User: The target is a cyanobacterial Peptidase S24/S26A/S26B/S26C domain-containing protein: MKIKALNIKAGDRIVAYCNNKMQICTVKRILETNQSNVTLSVFTSEHYRSSVLRIIRFQWDALVDLAS

The starting binder is a nanobody: EVQLVESGGGVVQPGRSLRLSCAASGFTFSSFFMHWVRQAPGKGLEWIGNINTDGTTYYNPSLKSLVTISRDDSTNTLYLQMNSLRAEDTAIYYCARALVGRGPFGQLDFDLDSWGKGTLVTVSS

The predicted pose of the binder on its target:
Amino acid sequence: MKIKALNIKAGDRIVAYCNNKMQICTVKRILETNQSNVTLSVFTSEHYRSSVLRIIRFQWDALVDLAS
Amino acid sequence: EVQLVESGGGVVQPGRSLRLSCAASGFTFSSFFMHWVRQAPGKGLEWIGNINTDGTTYYNPSLKSLVTISRDDSTNTLYLQMNSLRAEDTAIYYCARALVGRGPFGQLDFDLDSWGKGTLVTVSS
């Protein structure tokens, strides 16, 4: 099931490229949304300790798989 | 060896402006996305924004009216201009270099692999 990146919300579980692989990431915060990009902070399932800041960016219209 | 040294922090009155600097060495500064991140006392890390190699900037929307990020590739220096400072802007401010991974549909993954020690900004009310 895919959604446009602009529709991602905090708490969503998405499949995204992070740490050199496609993996399930939990959206921690929406950091920025503009006409071109959506910028998120995320956890991975392997790194739930929250002191790590991991930032990913999609083009606003990118189709992103929901993992739930 | 990668080094990032922030400077320009200090005590400032509310409503004033402050410019922070981050001196970079040990890598080709002009080839990397650079980020600013802050941590208020007792709080988690808050992303401020970043600047691409071409000078394009992206900001946390809660901060974008207050901050401007710029870079000077000739002096290997990253800047954060902050305006209209408030007590809640009291924090340690870090600059960071990002390694960038590329996923499908142009997705970017920013690994903030090198951080400075930070510079403390105190906005006294």

Where does it sit?

Model: Its CDR3 loop pairs backbone to backbone with the target strand carrying Ile55 and Arg57, and reaches target Tyr17 and Arg54. CDR2 also meets target Arg57, while the framework covers target Leu31 and Leu53. Every structure and binding verdict here comes from prediction, not measurement. Numbering runs sequentially along each chain, without an antibody scheme.

User: Is binding to the target preserved in the nanobody's Phe33Asp, Phe105Tyr variant?

Model: Preserved and improved, by prediction. In CDR1, Asp33 gives up a glancing contact with target Arg57, while CDR3 position 105 still only brushes target Gln59. Framework Leu45 and Trp47 gain contacts with target Ser51 and Glu32, respectively. Neither edit can be credited alone, and both enter the parent sequence, the best design so far.

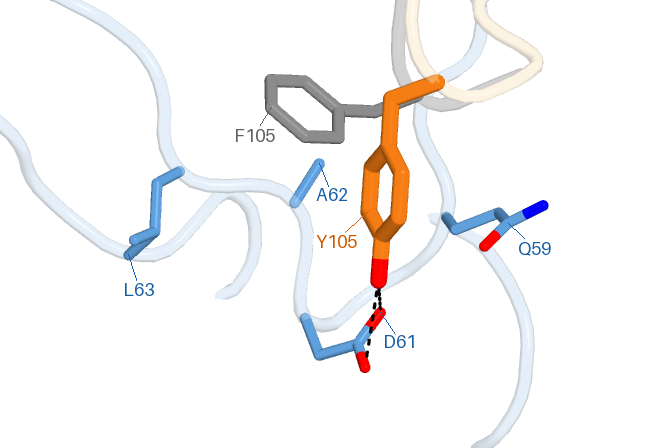
Phe105Tyr, with the old side chain gray, the new one orange, and target residues including Gln59, Asp61 and Ala62 blue. Each close-up shows one of several predicted models, with close polar atoms joined by dashes; a bond that most other predictions lack is treated as absent in the text.

User: True or false: Asn50Asp strengthens binding to the target.

Model: True, predicted binding improves. This CDR2 residue's hydrogen bond to target Arg57 becomes a salt bridge. Aspartate probably suits the spot because it adds a complementary charge with almost no change in shape. The edit joins the parent sequence.

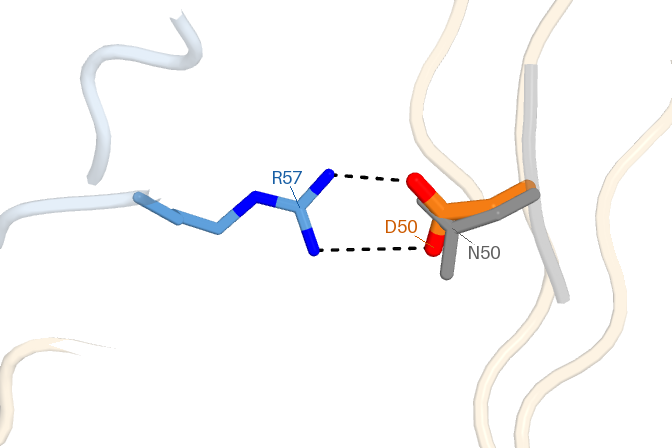
Asn50Asp beside target Arg57.

User: Should Pro104Tyr with Gln107Ile go into the affinity-maturation round?

Model: No; the pair is predicted to undermine binding severely, and no reliable pose emerges. In the parent's CDR3, Pro104 rests against target Tyr17 and Met22, and Gln107 hydrogen-bonds to the backbone of that Tyr17. Isoleucine's side chain cannot make this bond, and losing proline may loosen the loop.

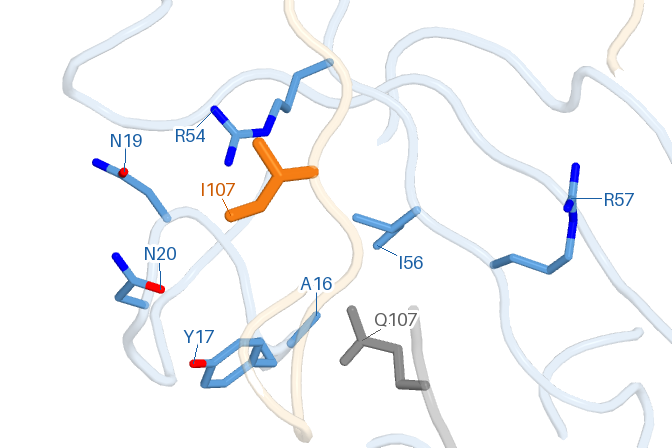
Gln107Ile laid onto the parent's pose, near target Tyr17, Ile56 and Arg57.

User: Predict the outcome of Asp109Ser with Leu112Lys on complex formation.

Model: It is predicted to be strongly disfavoured, with the binder's placement uncertain. CDR3 Asp109 normally forms a salt bridge with target Arg54 and a hydrogen bond to the backbone of target Asn19. Serine lacks the charge, while Lys112 brings one where leucine grazes hydrophobic target Leu53 and Ile55. Either could be costly.

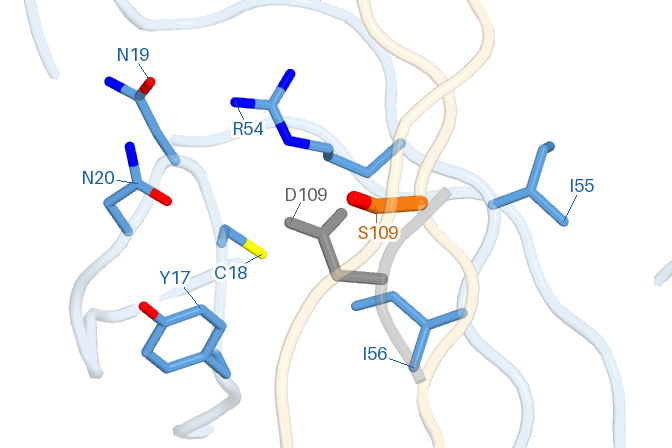
Asp109Ser near target Cys18, Asn19 and Arg54.

User: Rate Gly103Tyr with Phe110Leu: helps, hurts, or neutral?

Model: Hurts badly in the prediction, which offers no trustworthy structure. In the parent's CDR3, Gly103 skims target Tyr17, and Phe110 lies against target Ile55 and Arg57. Added bulk at the first position or a lost ring at the second might be responsible.

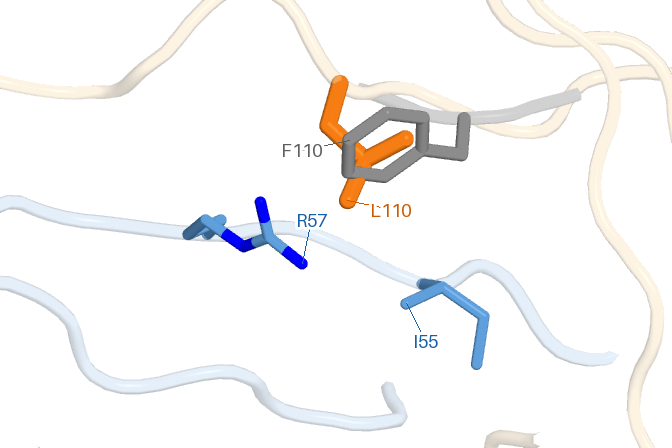
Phe110Leu beside target Ile55 and Arg57.

User: Is binding preserved in the Asp50Glu, Gly103Ala design?

Model: No, predicted binding is greatly reduced, and the complex cannot be modelled with confidence. Glutamate keeps the charge but may be too long for the bridge to target Arg57. Alanine may restrict a CDR3 bend that glycine allows. Their effects cannot be separated here.

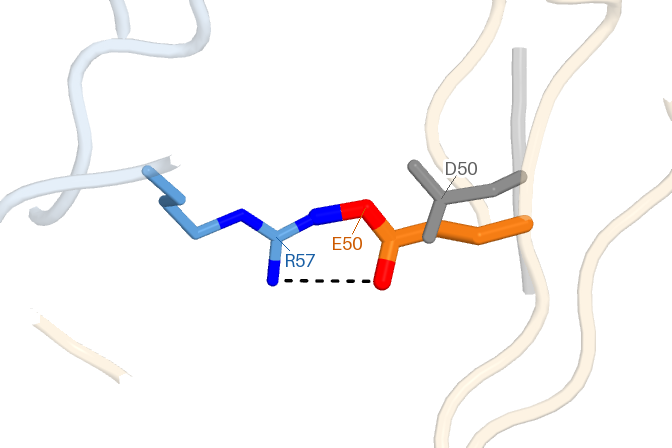
Asp50Glu beside target Arg57.

User: True or false: Leu112Tyr strengthens binding.

Model: False; predicted binding gets weaker. Tyrosine settles against target Leu53 and Ile55, which leucine hardly reaches, but binder Trp47 loses target Glu32 and binder Pro104 loses target Tyr17. The larger ring may gain local contact by shifting the rest of the interface.

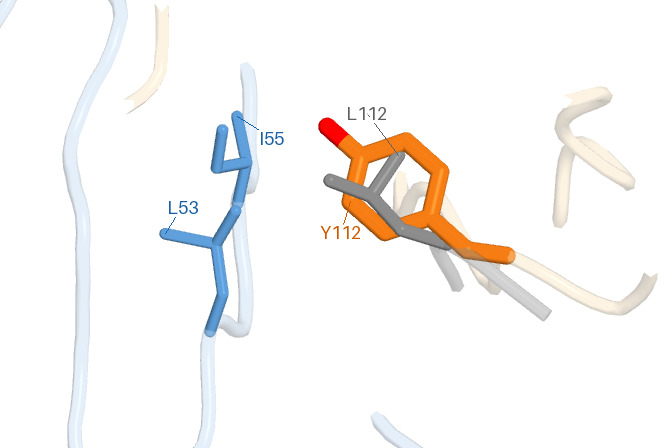
Leu112Tyr beside target Leu53 and Ile55.

User: Should Phe110Leu alone go into the maturation round?

Model: No; it sharply undermines predicted binding. Leucine keeps the backbone hydrogen bond to target Ile55 and still touches that residue and target Arg57, though binder Asp109 loses contact with target Ile56. Such a small change hardly explains the drop; perhaps a flat ring covers this surface better.

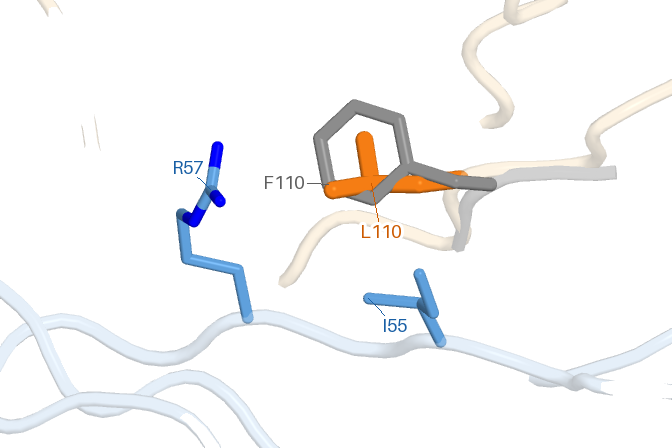
Phe110Leu with target Ile55 and Arg57.

User: Predict how Asp50Ser with Asp109Gly affects complex formation.

Model: It is predicted to be heavily disfavoured, without a dependable pose. The edits remove the carboxylates that pair with target Arg57 and Arg54, so losing both salt bridges is a likely cause.

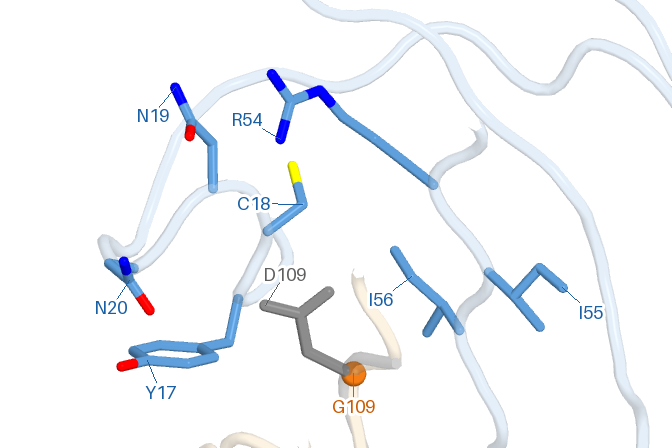
Asp109Gly near target Asn19, Arg54 and Ile56.

User: Rate Arg102Val with Gln107Val: helps, hurts, or neutral?

Model: Hurts greatly, by prediction. CDR3 position 102 only grazes target Tyr17 with either side chain. Val107 still meets target Phe58, but loses glutamine's packing against target Tyr17 and its hydrogen bond to that backbone. This points toward position 107 without isolating it.

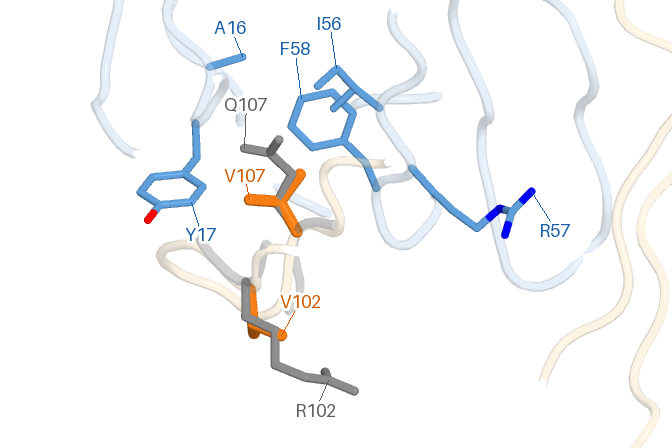
Gln107Val and Arg102Val near target Tyr17 and Phe58.

User: Is binding preserved with Gly103Trp and Asp111Trp?

Model: No, it is expected to fall steeply, and no convincing arrangement appears. Tryptophan may crowd the loop near target Tyr17, where the parent has only glycine. Replacing CDR3 Asp111 also removes an acidic neighbour of target Arg54.

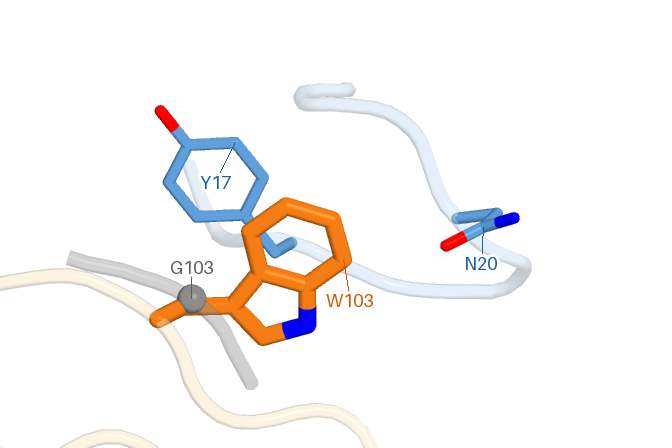
Gly103Trp near target Tyr17 and Asn20.

User: True or false: Tyr58Lys with Leu108Met strengthens binding.

Model: False; predicted binding is essentially unchanged. In CDR2, Lys58 keeps tyrosine's contacts with target Glu32 and Arg57 and now hydrogen-bonds to target Asn37. CDR3 position 108 bonds to target Arg57 through its backbone, which methionine retains. Binder Tyr105 gains target Ala62 as binder Pro104 loses target Tyr17. The parent sequence stays as it is.

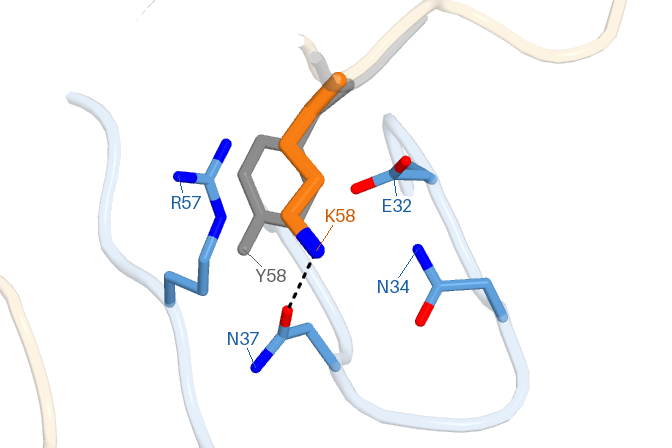
Tyr58Lys near target Glu32, Asn37 and Arg57.

User: Should His35Tyr go into the maturation round?

Model: No; it is predicted to weaken binding. This CDR1 position goes from brushing target Ile55 to resting against it, but binder Tyr58 loses target Glu32 and Asn37. The extra bulk may nudge CDR2 out of place.

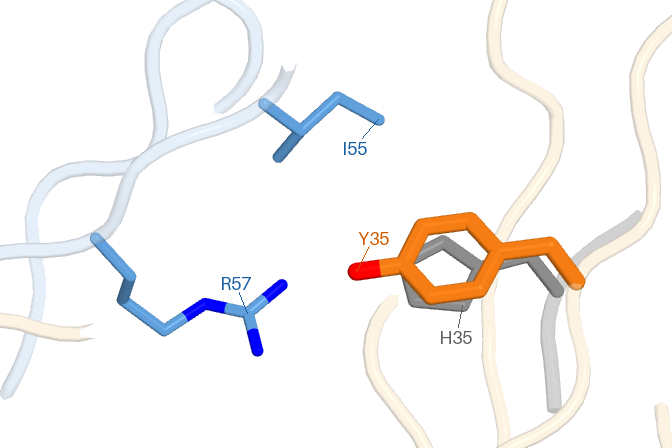
His35Tyr beside target Ile55 and Arg57.

User: Predict the outcome of Gly101Ile with Leu108Phe.

Model: Complex formation is predicted to be strongly disfavoured, leaving the geometry unresolved. In the parent's CDR3, Gly101 lies at the edge of target Tyr17, and Leu108 pairs with the backbone of target Arg57. Larger side chains might distort the loop, though these contacts do not reveal which edit matters.

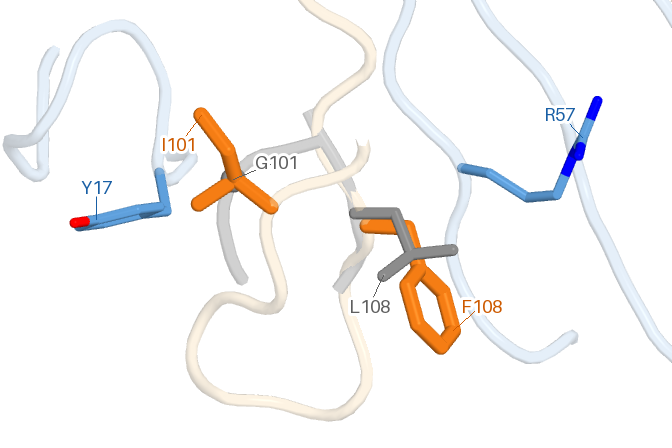
Leu108Phe and Gly101Ile near target Tyr17 and Arg57.

User: Rate Asp54Gly with Tyr58Trp: helps, hurts, or neutral?

Model: Helps, according to the prediction. Trp58 stays against target Arg57 and hydrogen-bonds to target Asn37, giving up tyrosine's contact with target Glu32. Binder Pro104 also loses target Tyr17. The broad indole may suit the arginine's flat face. CDR2 position 54 makes no lasting contact before or after, but glycine could help through loop shape. Both edits enter the parent sequence.

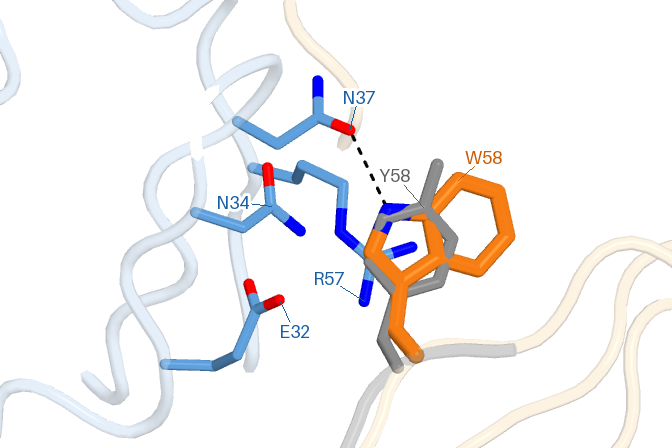
Tyr58Trp near target Glu32, Asn37 and Arg57.

User: Is binding preserved in the Gln107Val, Asp109Leu design?

Model: No, modelled binding is much reduced, with no credible pose. These hydrophobic side chains cannot supply the parent's hydrogen bonds to the target backbone at Tyr17 and Asn19, or its salt bridge to target Arg54, which probably explains the loss.

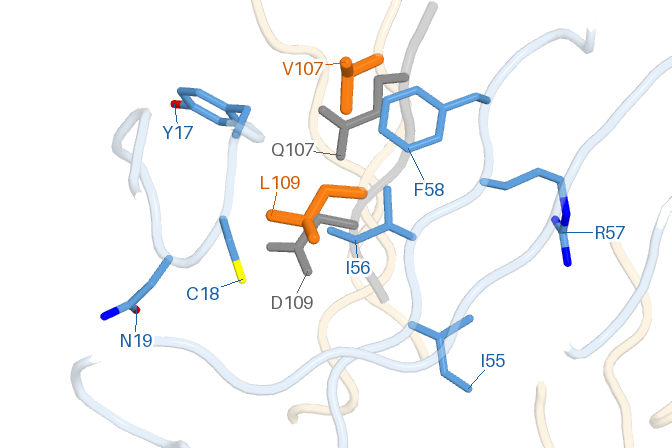
Asp109Leu and Gln107Val near target Tyr17, Asn19 and Arg54.

User: True or false: Asp109Glu with Asp111Asn strengthens binding.

Model: False; predicted binding gets far weaker. Glu109 keeps the contacts with target Cys18, Asn19 and Ile56, but loses target Tyr17 and the bridge to target Arg54. Position 111 also lets go of that arginine. Even conservative edits can apparently upset the reach and charge needed here.

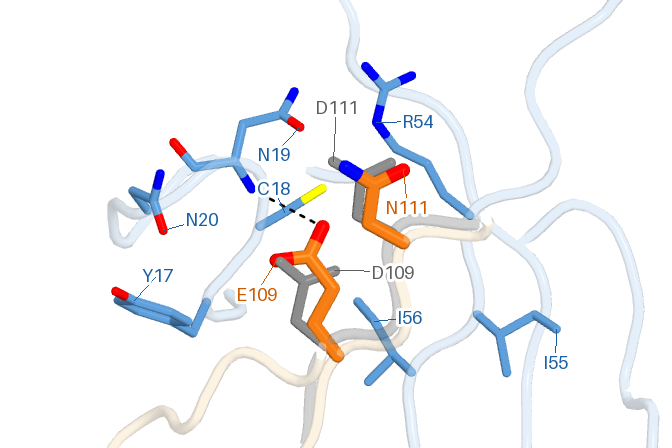
Asp109Glu and Asp111Asn near target Asn19, Arg54 and Ile56.

User: Which design is best overall?

Model: The one carrying Phe33Asp, Asn50Asp, Asp54Gly, Tyr58Trp and Phe105Tyr: EVQLVESGGGVVQPGRSLRLSCAASGFTFSSFDMHWVRQAPGKGLEWIGDINTGGTTWYNPSLKSLVTISRDDSTNTLYLQMNSLRAEDTAIYYCARALVGRGPYGQLDFDLDSWGKGTLVTVSS

It is predicted to bind far better than the start. In its confidently modelled interface, binder Tyr105 also lies against target Gln59, Asp61 and Ala62, hydrogen-bonding to the aspartate.

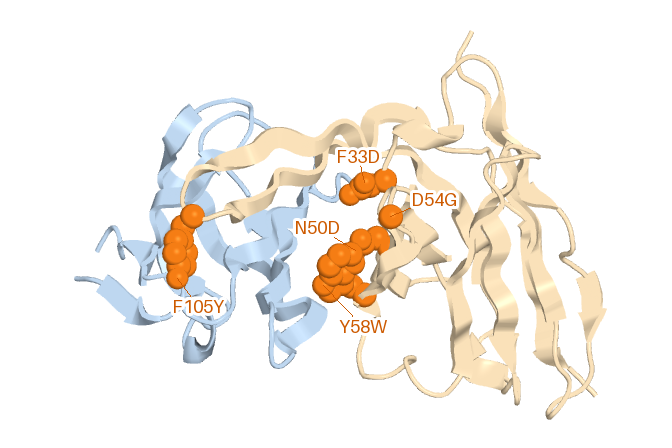
The whole final complex, with the target pale blue, the binder pale orange, and side chains that differ from the start as orange spheres.

User: What does this target want from a binder?

Model: The predictions favour a CDR3 that pairs with the target strand through binder positions 108 and 110, with short acidic side chains facing the arginines: Asp50 for target Arg57, and Asp109 and Asp111 for target Arg54. They also favour aromatic Phe110 over target Ile55 and Arg57, and polar Gln107 reaching the backbone of target Tyr17. Binder Trp58 and Tyr105 offer rings that can also hydrogen-bond, while framework Val37 and Trp47 cover hydrophobic target residues. The evidence is cleanest for Asp50 and Phe110, where single edits isolate the effect.

The predictions argue against tyrosine at binder positions 35 and 112, where closer local packing comes with losses elsewhere. Less certainly, because those edits come in pairs, they also argue against replacing binder Gly101, Gly103 or Pro104, making position 107 hydrophobic, or changing the length or charge of Asp109.